Swapping residues in a nanobody against a small ubiquitin-like protein

The target is a MoaD/ThiS family protein from the TACK group of archaea, and the binder is a nanobody, with both chains numbered sequentially from their first residue.

Target sequence: MEGGGLRVKVVLASIYREAAGVKELDLNLPEGATLRDLLLKLAELYGGPFTRLMAEDGSISRDALLFVNGMSLRDASSKLKEGDFVFIASENVEAEASFIKNK

Starting nanobody sequence: QVQLQESGGGLVQAGGSLRLSCTASGRTSRITGMGWFRQAPGKEREFVATVEWSGGSTDYADSVKGRFTISRDNAKNTVYLQMNSLKPEDTAVYYCAAAISFRGVPTPLYYYWGQGTQVTVSS

Here is the predicted structure of the unmutated complex.
């Protein structure tokens, strides 16, 4: 039952967690898969805000935070590796922090 | 909302030294650490060194351990990278990065980046 390719862990927050209904998931992708392939797969699986993460020209939405292994990444052609951690959240970090301040 | 400004890059002979600096300005209260990454032509950007604000913990890529030292000036929101015993393979654009934390994510997230400073090591 083993398929070829690579496996990545995707961690979701903000509107992406809400749209997917899960905090995290593991995805199996073809060998040589790029960040573009991952984003397209997420859009196929969940729709909604995932369809707006990447424009048709391959640029990644300014409203999104994408990190691979803790490094902010905006080049959709970047290759993924077995075991990569990908974090996706909305860019609205300041608003989330302000909820904490109002305690 | 955070700006990072690198300086100190340049051309140096193999075996030489350079000291890079990076100053953070703007809304810096949410920064949890800073570090250096580098990218050589045709290669992926790679981790070099980091320092955490809390506790001052440092970490280094294996390729630079013993040669590079990261340090922080607590008063100035500034980090330095002292690069000794430089080799031609250290040639790259060096980027300063600042980490934030995000609720529910246990690792630092390097969200803010400088423009980069070129380091060229001639043989």
């Amino acid at each position: 039952m083993e398929g070829g390719g690579l496996r990545v862990k995707v961690v979701l927050a903000s509107i992406y967690r809400e749209a997917a209904g899960v905090k995290e998931l593991d995805l199996n992708l073809p060998e040589g898969a790029t960040l573009r392939d991952l984003l397209l797969k997420l859009a196929e699986l969940y729709g909604g805000p995932f369809t707006r993460l990447m424009a048709e020209d391959g640029s990644i939405s300014r409203d999104a935070l994408l990190f691979v292994n803790g490094m902010s990444l905006r080049d959709a052609s970047s290759k993924l590796k077995e075991g990569d951690f990908v974090f996706i959240a909305s860019e609205n970090v300041e608003a989330e922090a302000s909820f904490i301040k109002n305690k | 909302q955070v700006q990072l400004q690198e300086s100190g890059g340049g051309l140096v002979q193999a075996g030489g030294s350079l000291r890079l600096s990076c100053t953070a300005s703007g809304r810096t209260s949410r920064i949890t650490g800073m570090g250096w990454f580098r990218q050589a032509p045709g290669k992926e950007r790679e981790f070099v060194a980091t320092v955490e604000w809390s506790g001052g913990s440092t970490d280094y890529a294996d390729s630079v351990k013993g040669r590079f030292t990261i340090s922080r000036d607590n008063a100035k929101n500034t980090v330095y990278l002292q690069m000794n015993s430089l080799k031609p393979e250290d040639t790259a654009v060096y980027y300063c990065a600042a980490a934030i934390s995000f609720r529910g994510v246990p690792t630092p997230l390097y969200y803010y980046w400088g423009q980069g400073t070129q380091v060229t090591v001639s043989s």

Everything below, structures and outcomes alike, is computed: each effect comes from how a structure prediction model rates the interface, and no experiment has confirmed any of it.

The first round tries L109P, and the swap is predicted to hurt binding. Position 109 lies in CDR3, the nanobody's longest binding loop. In the starting design, Leu109 packs against the target's Phe67 and Phe87. With proline there, the model can't settle on a placement it trusts. A likely reason is size: proline's compact ring offers less hydrophobic surface to two large aromatic residues. The starting design remains the working design.

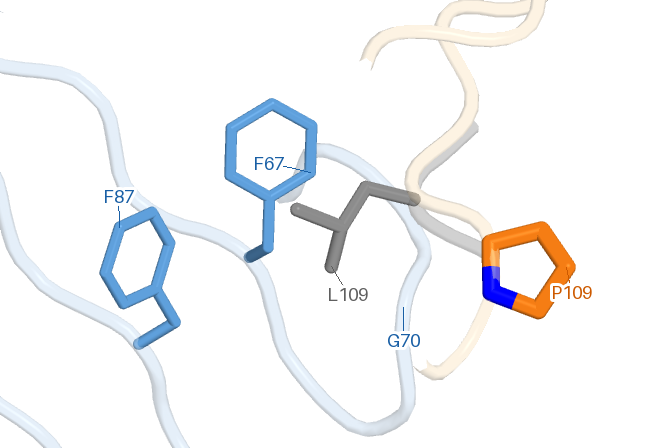
Close-up of L109P, with the old side chain in gray, the new one in orange and the target's Phe67, Gly70 and Phe87 in blue. Here and below, any dashes link polar atoms that lie close in one sampled model; only those that persist from model to model count as bonds in the text.

Next comes F102N, also in CDR3. The predicted effect on affinity is detrimental. Phe102 is a busy residue, touching the target's Ala13, Phe87, Val93 and Glu96. Asparagine is smaller and polar, and its position in the model is uncertain. It probably can't replace the broad hydrophobic contact an aromatic ring makes with Phe87 and Val93. The swap is dropped.

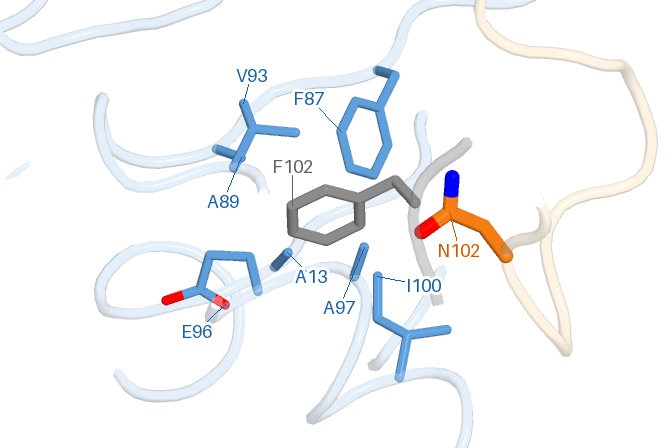
Close-up of F102N, with the target's Ala13, Phe87, Ala89, Val93, Glu96, Ala97 and Ile100 drawn.

The third round returns to position 109 with L109Y. Target engagement is predicted to be reduced relative to the working design. Leu109 had been sitting against the target's Phe67 and Phe87, and the model gives no reliable position for the tyrosine. Tyrosine is aromatic, but it is bulkier than leucine and carries a polar hydroxyl, which may be unwelcome in such a hydrophobic spot. Leu109 stays.

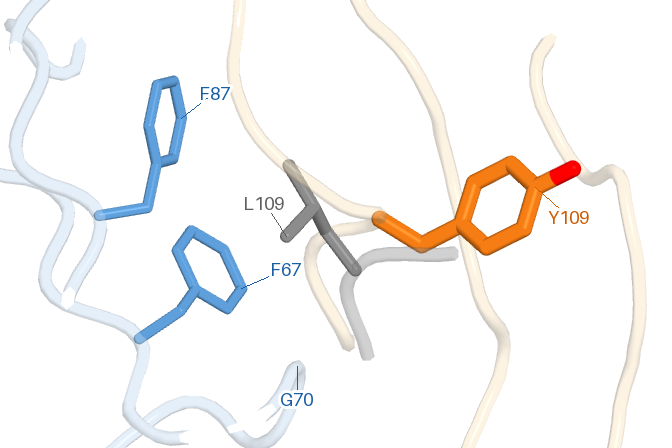
Close-up of L109Y, laid onto the earlier design's pose, with the target's Phe67, Gly70 and Phe87 drawn.

L109F puts a different aromatic at the same position. One would expect this variant to bind the target about as tightly as the working design. Phe109 keeps the contacts with the target's Phe67 and Phe87 and adds Phe85 and Gly70. The whole pose shifts, though, and Phe102 loses its contact with Glu96. Phenylalanine is hydrophobic throughout, so it plausibly suits this patch, with the gains and losses roughly cancelling. With no predicted advantage, it isn't carried forward.

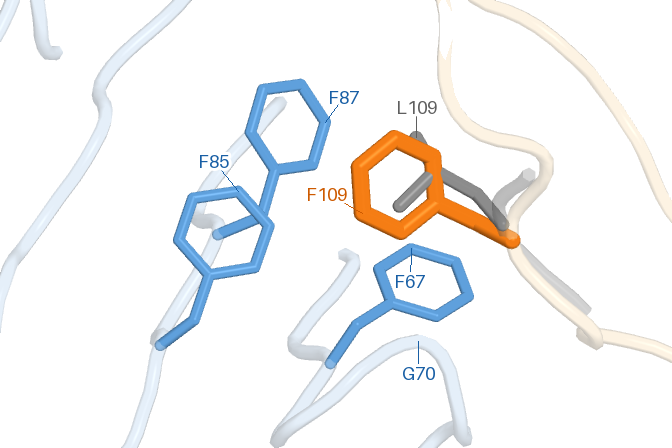
Close-up of L109F, with the target's Phe67, Gly70, Phe85 and Phe87 drawn.

Two changes are now made to the binder together, R30Y + Y110H, and the predicted outcome for binding is a decline. Arg30, in CDR1, packs against the target's Ala97. Tyr110, in CDR3, pairs with the target's Gly70 and Ser72 through backbone-to-backbone hydrogen bonds. Neither replacement is placed with confidence. Histidine is smaller and more polar than tyrosine, which may leave that stretch of loop less well held, but the pair can't show which swap does the damage. Both are set aside.

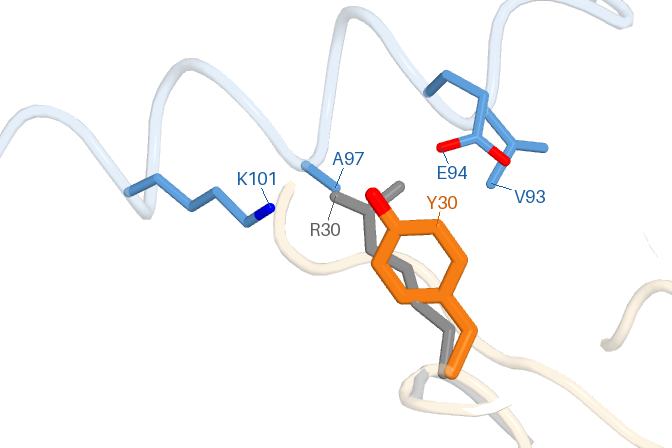
Close-up of R30Y, laid onto the earlier design's pose, with the target's Val93, Glu94, Ala97 and Lys101 drawn.

The next round also pairs two CDR3 swaps, R103H + Y110R. Together they are predicted to hurt binding badly. Arg103 had only grazed the target's Ile100, so it had little contact to lose. Tyr110 had its backbone pairing with Gly70 and Ser72, and the model is unsure where either new side chain goes. One possible reason is that a long, charged arginine fits poorly where an aromatic ring had been, though the effect can't be divided between the two. The working design is unchanged.

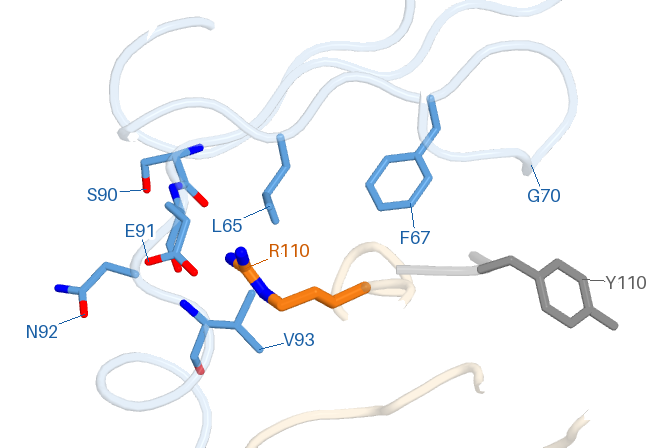
Close-up of Y110R, laid onto the earlier design's pose, with the target's Leu65, Phe67, Gly70, Ser90, Glu91, Asn92 and Val93 drawn.

R103P takes position 103 on its own. The predicted effect on affinity is beneficial. Where Arg103 made only passing contact with the target's Ile100, Pro103 packs against both Ile100 and Asn102. Proline is uncharged and fairly hydrophobic, so it probably makes a better neighbor for Ile100 than arginine does, particularly with the target's positively charged Lys101 close by. The swap is kept, and the working design now carries Pro103.

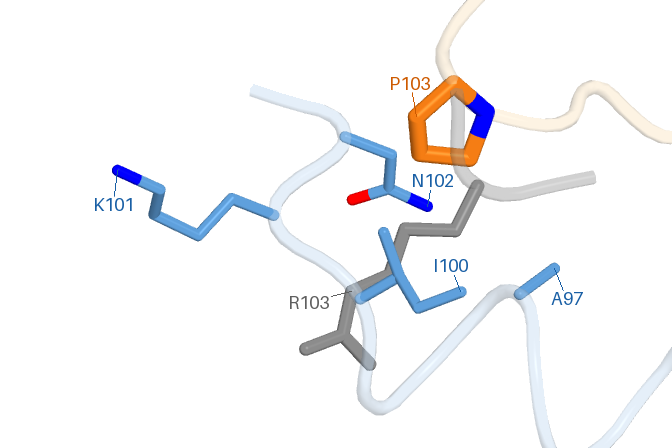
Close-up of R103P, with the target's Ala97, Ile100, Lys101 and Asn102 drawn.

The following round combines P103V + Y112K, both in CDR3. Target engagement is predicted to be reduced relative to the working design. Val103 only skims the target's Ile100, Lys101 and Lys103, while Tyr112 gives up a hydrogen bond to Glu94 and the lysine replacing it finds no lasting partner. Phe102 gains a contact with Phe99, but Arg30 and Tyr111 both lose packing. The weaker contacts at the two swapped positions may explain the drop, without showing which matters more. Pro103 and Tyr112 stay.

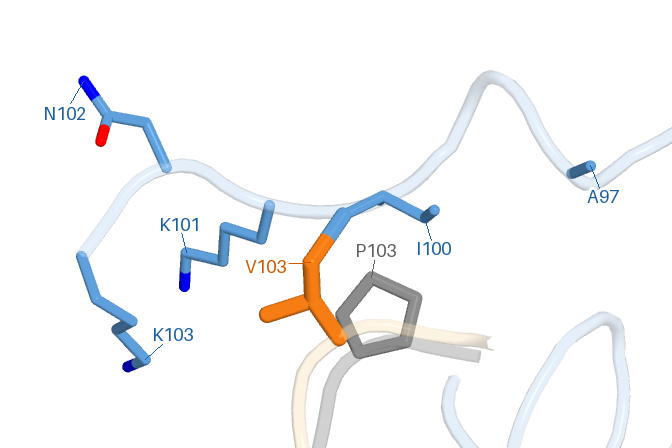
Close-up of P103V, with the target's Ala97, Ile100, Lys101, Asn102 and Lys103 drawn.

E52S + V105I changes one residue in CDR2 and one in CDR3. One would expect this variant to bind the target more tightly than the working design. Residue 52 has no steady contact with the target before or after. Val105 packs against Val11, Phe85 and Phe87; Ile105 keeps only Phe87 in this model, as the pose shifts. Elsewhere, the nanobody's Glu44 forms a salt bridge with the target's Lys81, and Phe102 trades some partners for others. Isoleucine's extra hydrophobic bulk may help, but the contacts don't settle it, and neither swap can claim the gain alone. Both are carried forward.

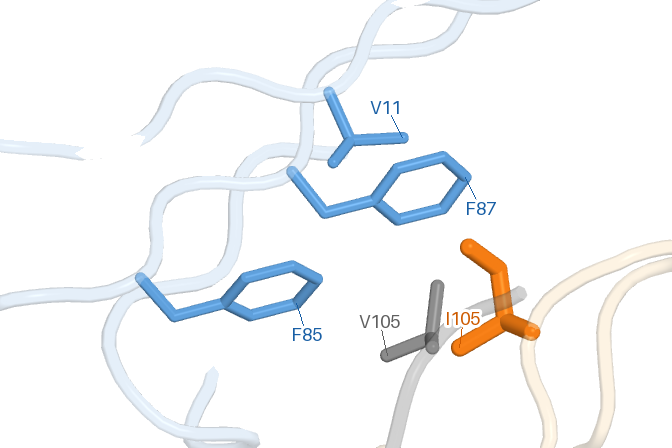
Close-up of V105I, with the target's Val11, Phe85 and Phe87 drawn.

A single change is made in CDR3, P108T, and the predicted outcome for binding is a decline. Pro108 only brushes the target's Gly70, and Thr108 does the same. The contacts therefore don't explain the result. Threonine is more polar than proline and less rigid, so an effect on the loop itself is possible, but that is a guess. Pro108 stays.

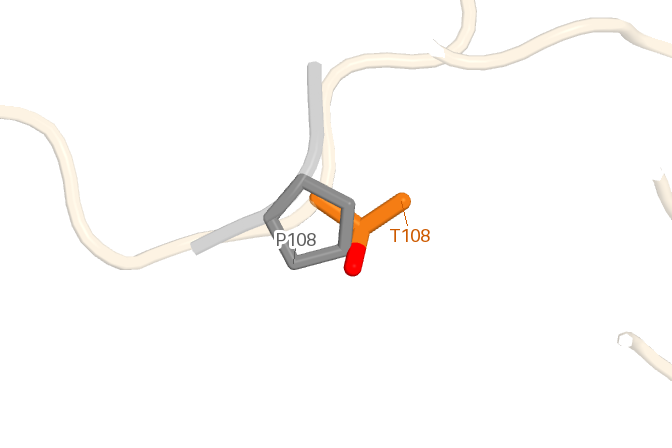
Close-up of P108T, with no target residue close enough to be drawn.

R27E + Y112H touches CDR1 and CDR3 at once. The pair is predicted to hurt binding. In the working design, Arg27 lies lightly against the target's Glu94, and Tyr112 lightly against Val93 and Glu94. After the swaps neither position keeps a steady contact, and the pose moves. Charge offers a plausible reason: a glutamate at 27 would sit near a target residue that is also negative. The histidine may contribute too, and the round can't separate them. Neither swap is kept.

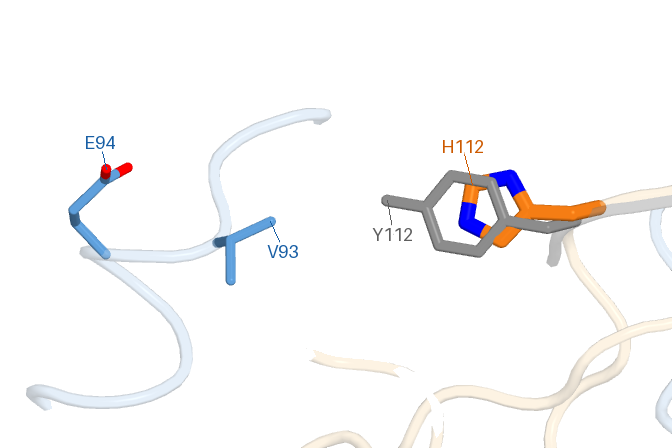
Close-up of Y112H, with the target's Val93 and Glu94 drawn.

L109I is as small a change as position 109 could see. Its predicted effect on affinity is strongly detrimental. Ile109 still packs against the target's Phe67 and Phe87, just as Leu109 does. Around it, however, the pose shifts: Glu44 loses its salt bridge with Lys81, and Phe102 loses Ala13 and Leu65 while gaining Val93. Leucine and isoleucine are equally hydrophobic in broad terms but branch differently, so shape may be what counts here. The contacts alone don't account for so large a drop. Leu109 stays.

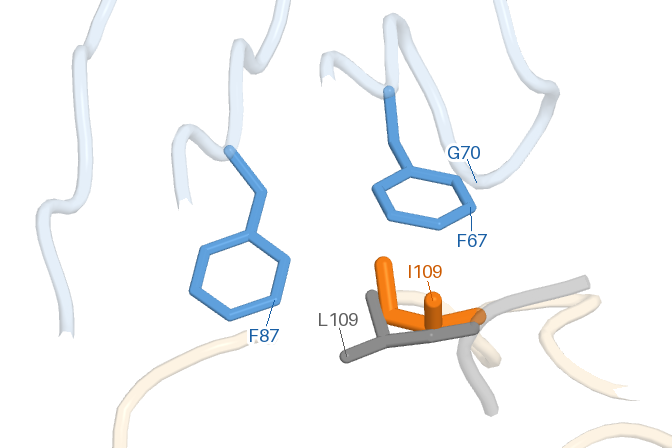
Close-up of L109I, with the target's Phe67, Gly70 and Phe87 drawn.

L109S + Y110R alters two neighbors in CDR3. Target engagement is predicted to be far weaker than in the working design. Leu109 had packed against the target's Phe67 and Phe87, and Tyr110 had held Gly70 and Ser72 through its backbone. The model places neither new side chain with any certainty. Serine is small and polar, a poor match for two phenylalanines, though the arginine beside it may be just as much to blame. Both swaps are dropped.

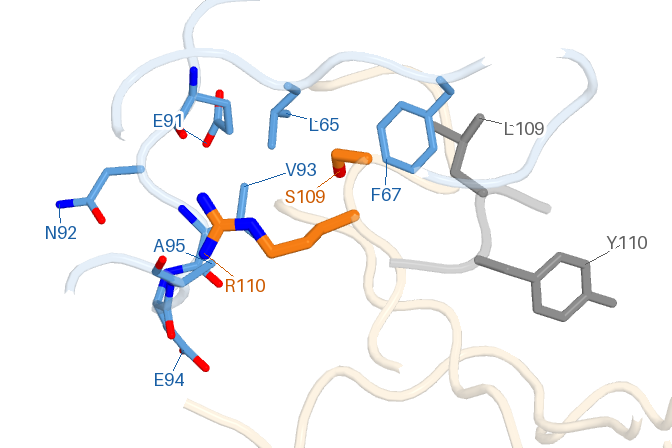
Close-up of Y110R and L109S, laid onto the earlier design's pose, with the target's Leu65, Phe67, Glu91, Asn92, Val93, Glu94 and Ala95 drawn.

R27K + L109F brings phenylalanine back to position 109, now with a CDR1 swap. One would expect this variant to bind the target more weakly than the working design. Phe109 packs against the target's Phe67, Phe85 and Phe87, but Phe102 loses Ala13 as the pose shifts. Lys27 keeps the positive charge yet misses even the light touch Arg27 had on Glu94, perhaps because lysine is a little shorter. On the earlier working design L109F alone was predicted neutral, so either the lysine or the changed surroundings could be responsible. The working design stands.

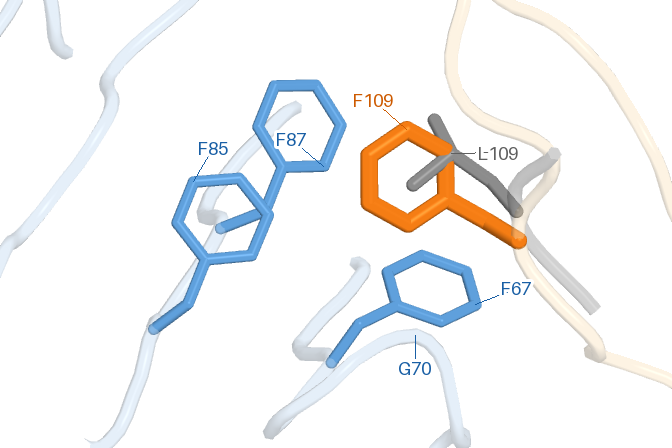
Close-up of L109F, with the target's Phe67, Gly70, Phe85 and Phe87 drawn.

Y110H is now made alone, and the predicted outcome for binding is a steep decline. Tyr110's recorded contacts with the target's Gly70 and Ser72 run through its backbone, not its ring, yet with histidine the model loses confidence in the residue's position. The smaller, more polar side chain may fail to steady the loop that makes those bonds. This round isolates the swap, which casts suspicion on it in the earlier pairing with R30Y, although the working design was different then. Tyr110 stays.

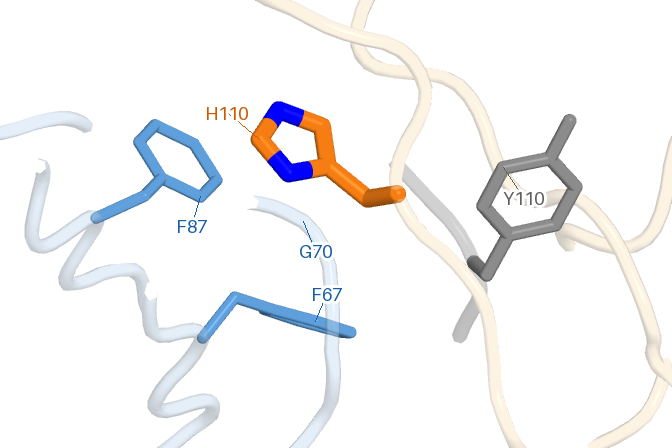
Close-up of Y110H, with the target's Phe67, Gly70 and Phe87 drawn.

P108Q + L109Y changes two adjacent CDR3 residues. Together they are predicted to hurt binding severely. Pro108 had only a glancing contact with the target's Gly70, while Leu109 had firm packing on Phe67 and Phe87. Neither replacement has a dependable position in the model. Tyrosine's added bulk and hydroxyl are again a plausible problem, as when L109Y was tried alone, but the glutamine's share is unknown. Neither is adopted.

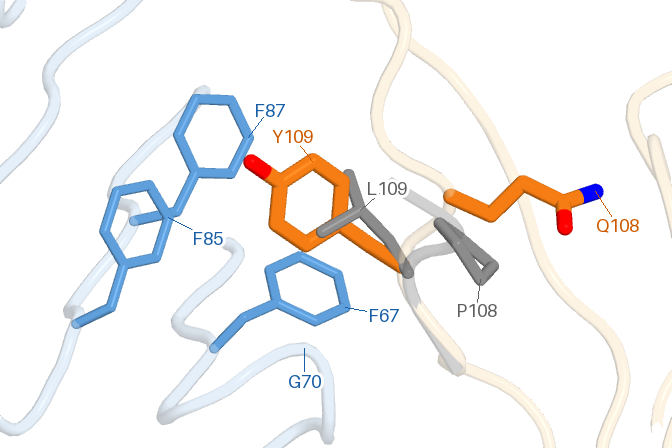
Close-up of L109Y and P108Q, with the target's Phe67, Gly70, Phe85 and Phe87 drawn.

Y111K swaps an aromatic CDR3 residue for a charged one. The predicted effect on affinity is beneficial. Tyr111 packs against the target's Leu65, Phe67, Val93, Ala95 and Phe99. Lys111 keeps Leu65 and Phe67, and adds salt bridges with Glu91 and Glu94 and a hydrogen bond to the backbone of Glu91. Arg30 also gains a hydrogen bond to the backbone of Glu94, while Glu44 loses its salt bridge with Lys81. Opposite charges are the likely reason: lysine's positive end suits two glutamates. The swap is kept.

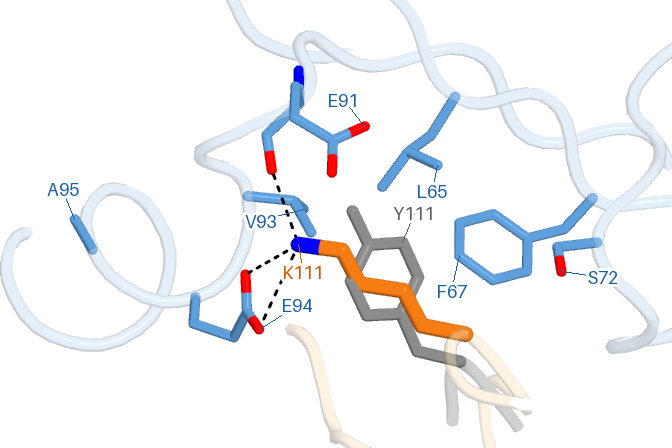
Close-up of Y111K, with the target's Leu65, Phe67, Ser72, Glu91, Val93, Glu94 and Ala95 drawn.

That makes the last working design the best overall, carrying E52S, R103P, V105I and Y111K. It is predicted to bind far better than the starting nanobody, though the model is only moderately confident in its interface.

Final nanobody sequence: QVQLQESGGGLVQAGGSLRLSCTASGRTSRITGMGWFRQAPGKEREFVATVSWSGGSTDYADSVKGRFTISRDNAKNTVYLQMNSLKPEDTAVYYCAAAISFPGIPTPLYKYWGQGTQVTVSS

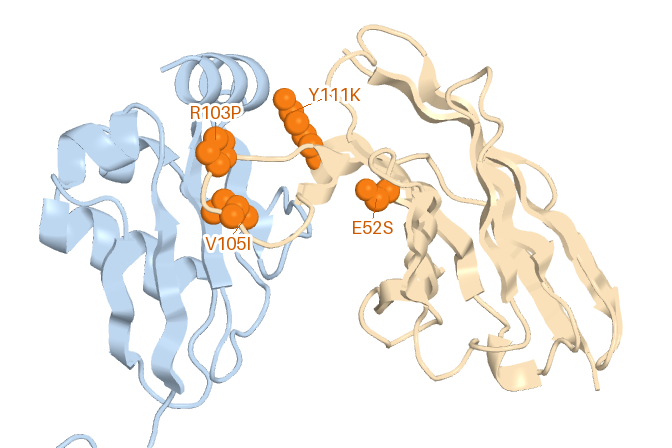
The whole final complex, with the target in pale blue, the binder in pale orange and the side chains that differ from the start as orange spheres.

What does this target want from a binder? The predictions favor a CDR3 that is hydrophobic at its core and positively charged where it meets the target's glutamates. Position 109 faces Phe67 and Phe87 and favors leucine. Phenylalanine was neutral once and worse in a later pairing, while proline, tyrosine and isoleucine each did worse alone, so hydrophobicity by itself isn't enough. Position 102 favors a large aromatic over a small polar residue, and position 105 an aliphatic one, with isoleucine kept as half of a helpful pair.

Tyr110 is best left alone: histidine was costly by itself, and arginine appeared only in pairs that fared very badly. At 103, proline beside the target's Ile100 is favored over arginine; valine lost ground, but only alongside another swap. Pro108 also looks worth keeping, though its contacts don't say why. Lysine at 111 is the clearest case for charge, reaching Glu91 and Glu94. Arg27 and Tyr112 lie near Glu94 as well, and every pair that changed either one did worse, so the predictions lean toward keeping both. The things to avoid are polar or poorly shaped side chains against the phenylalanines, and negative charge near the glutamates.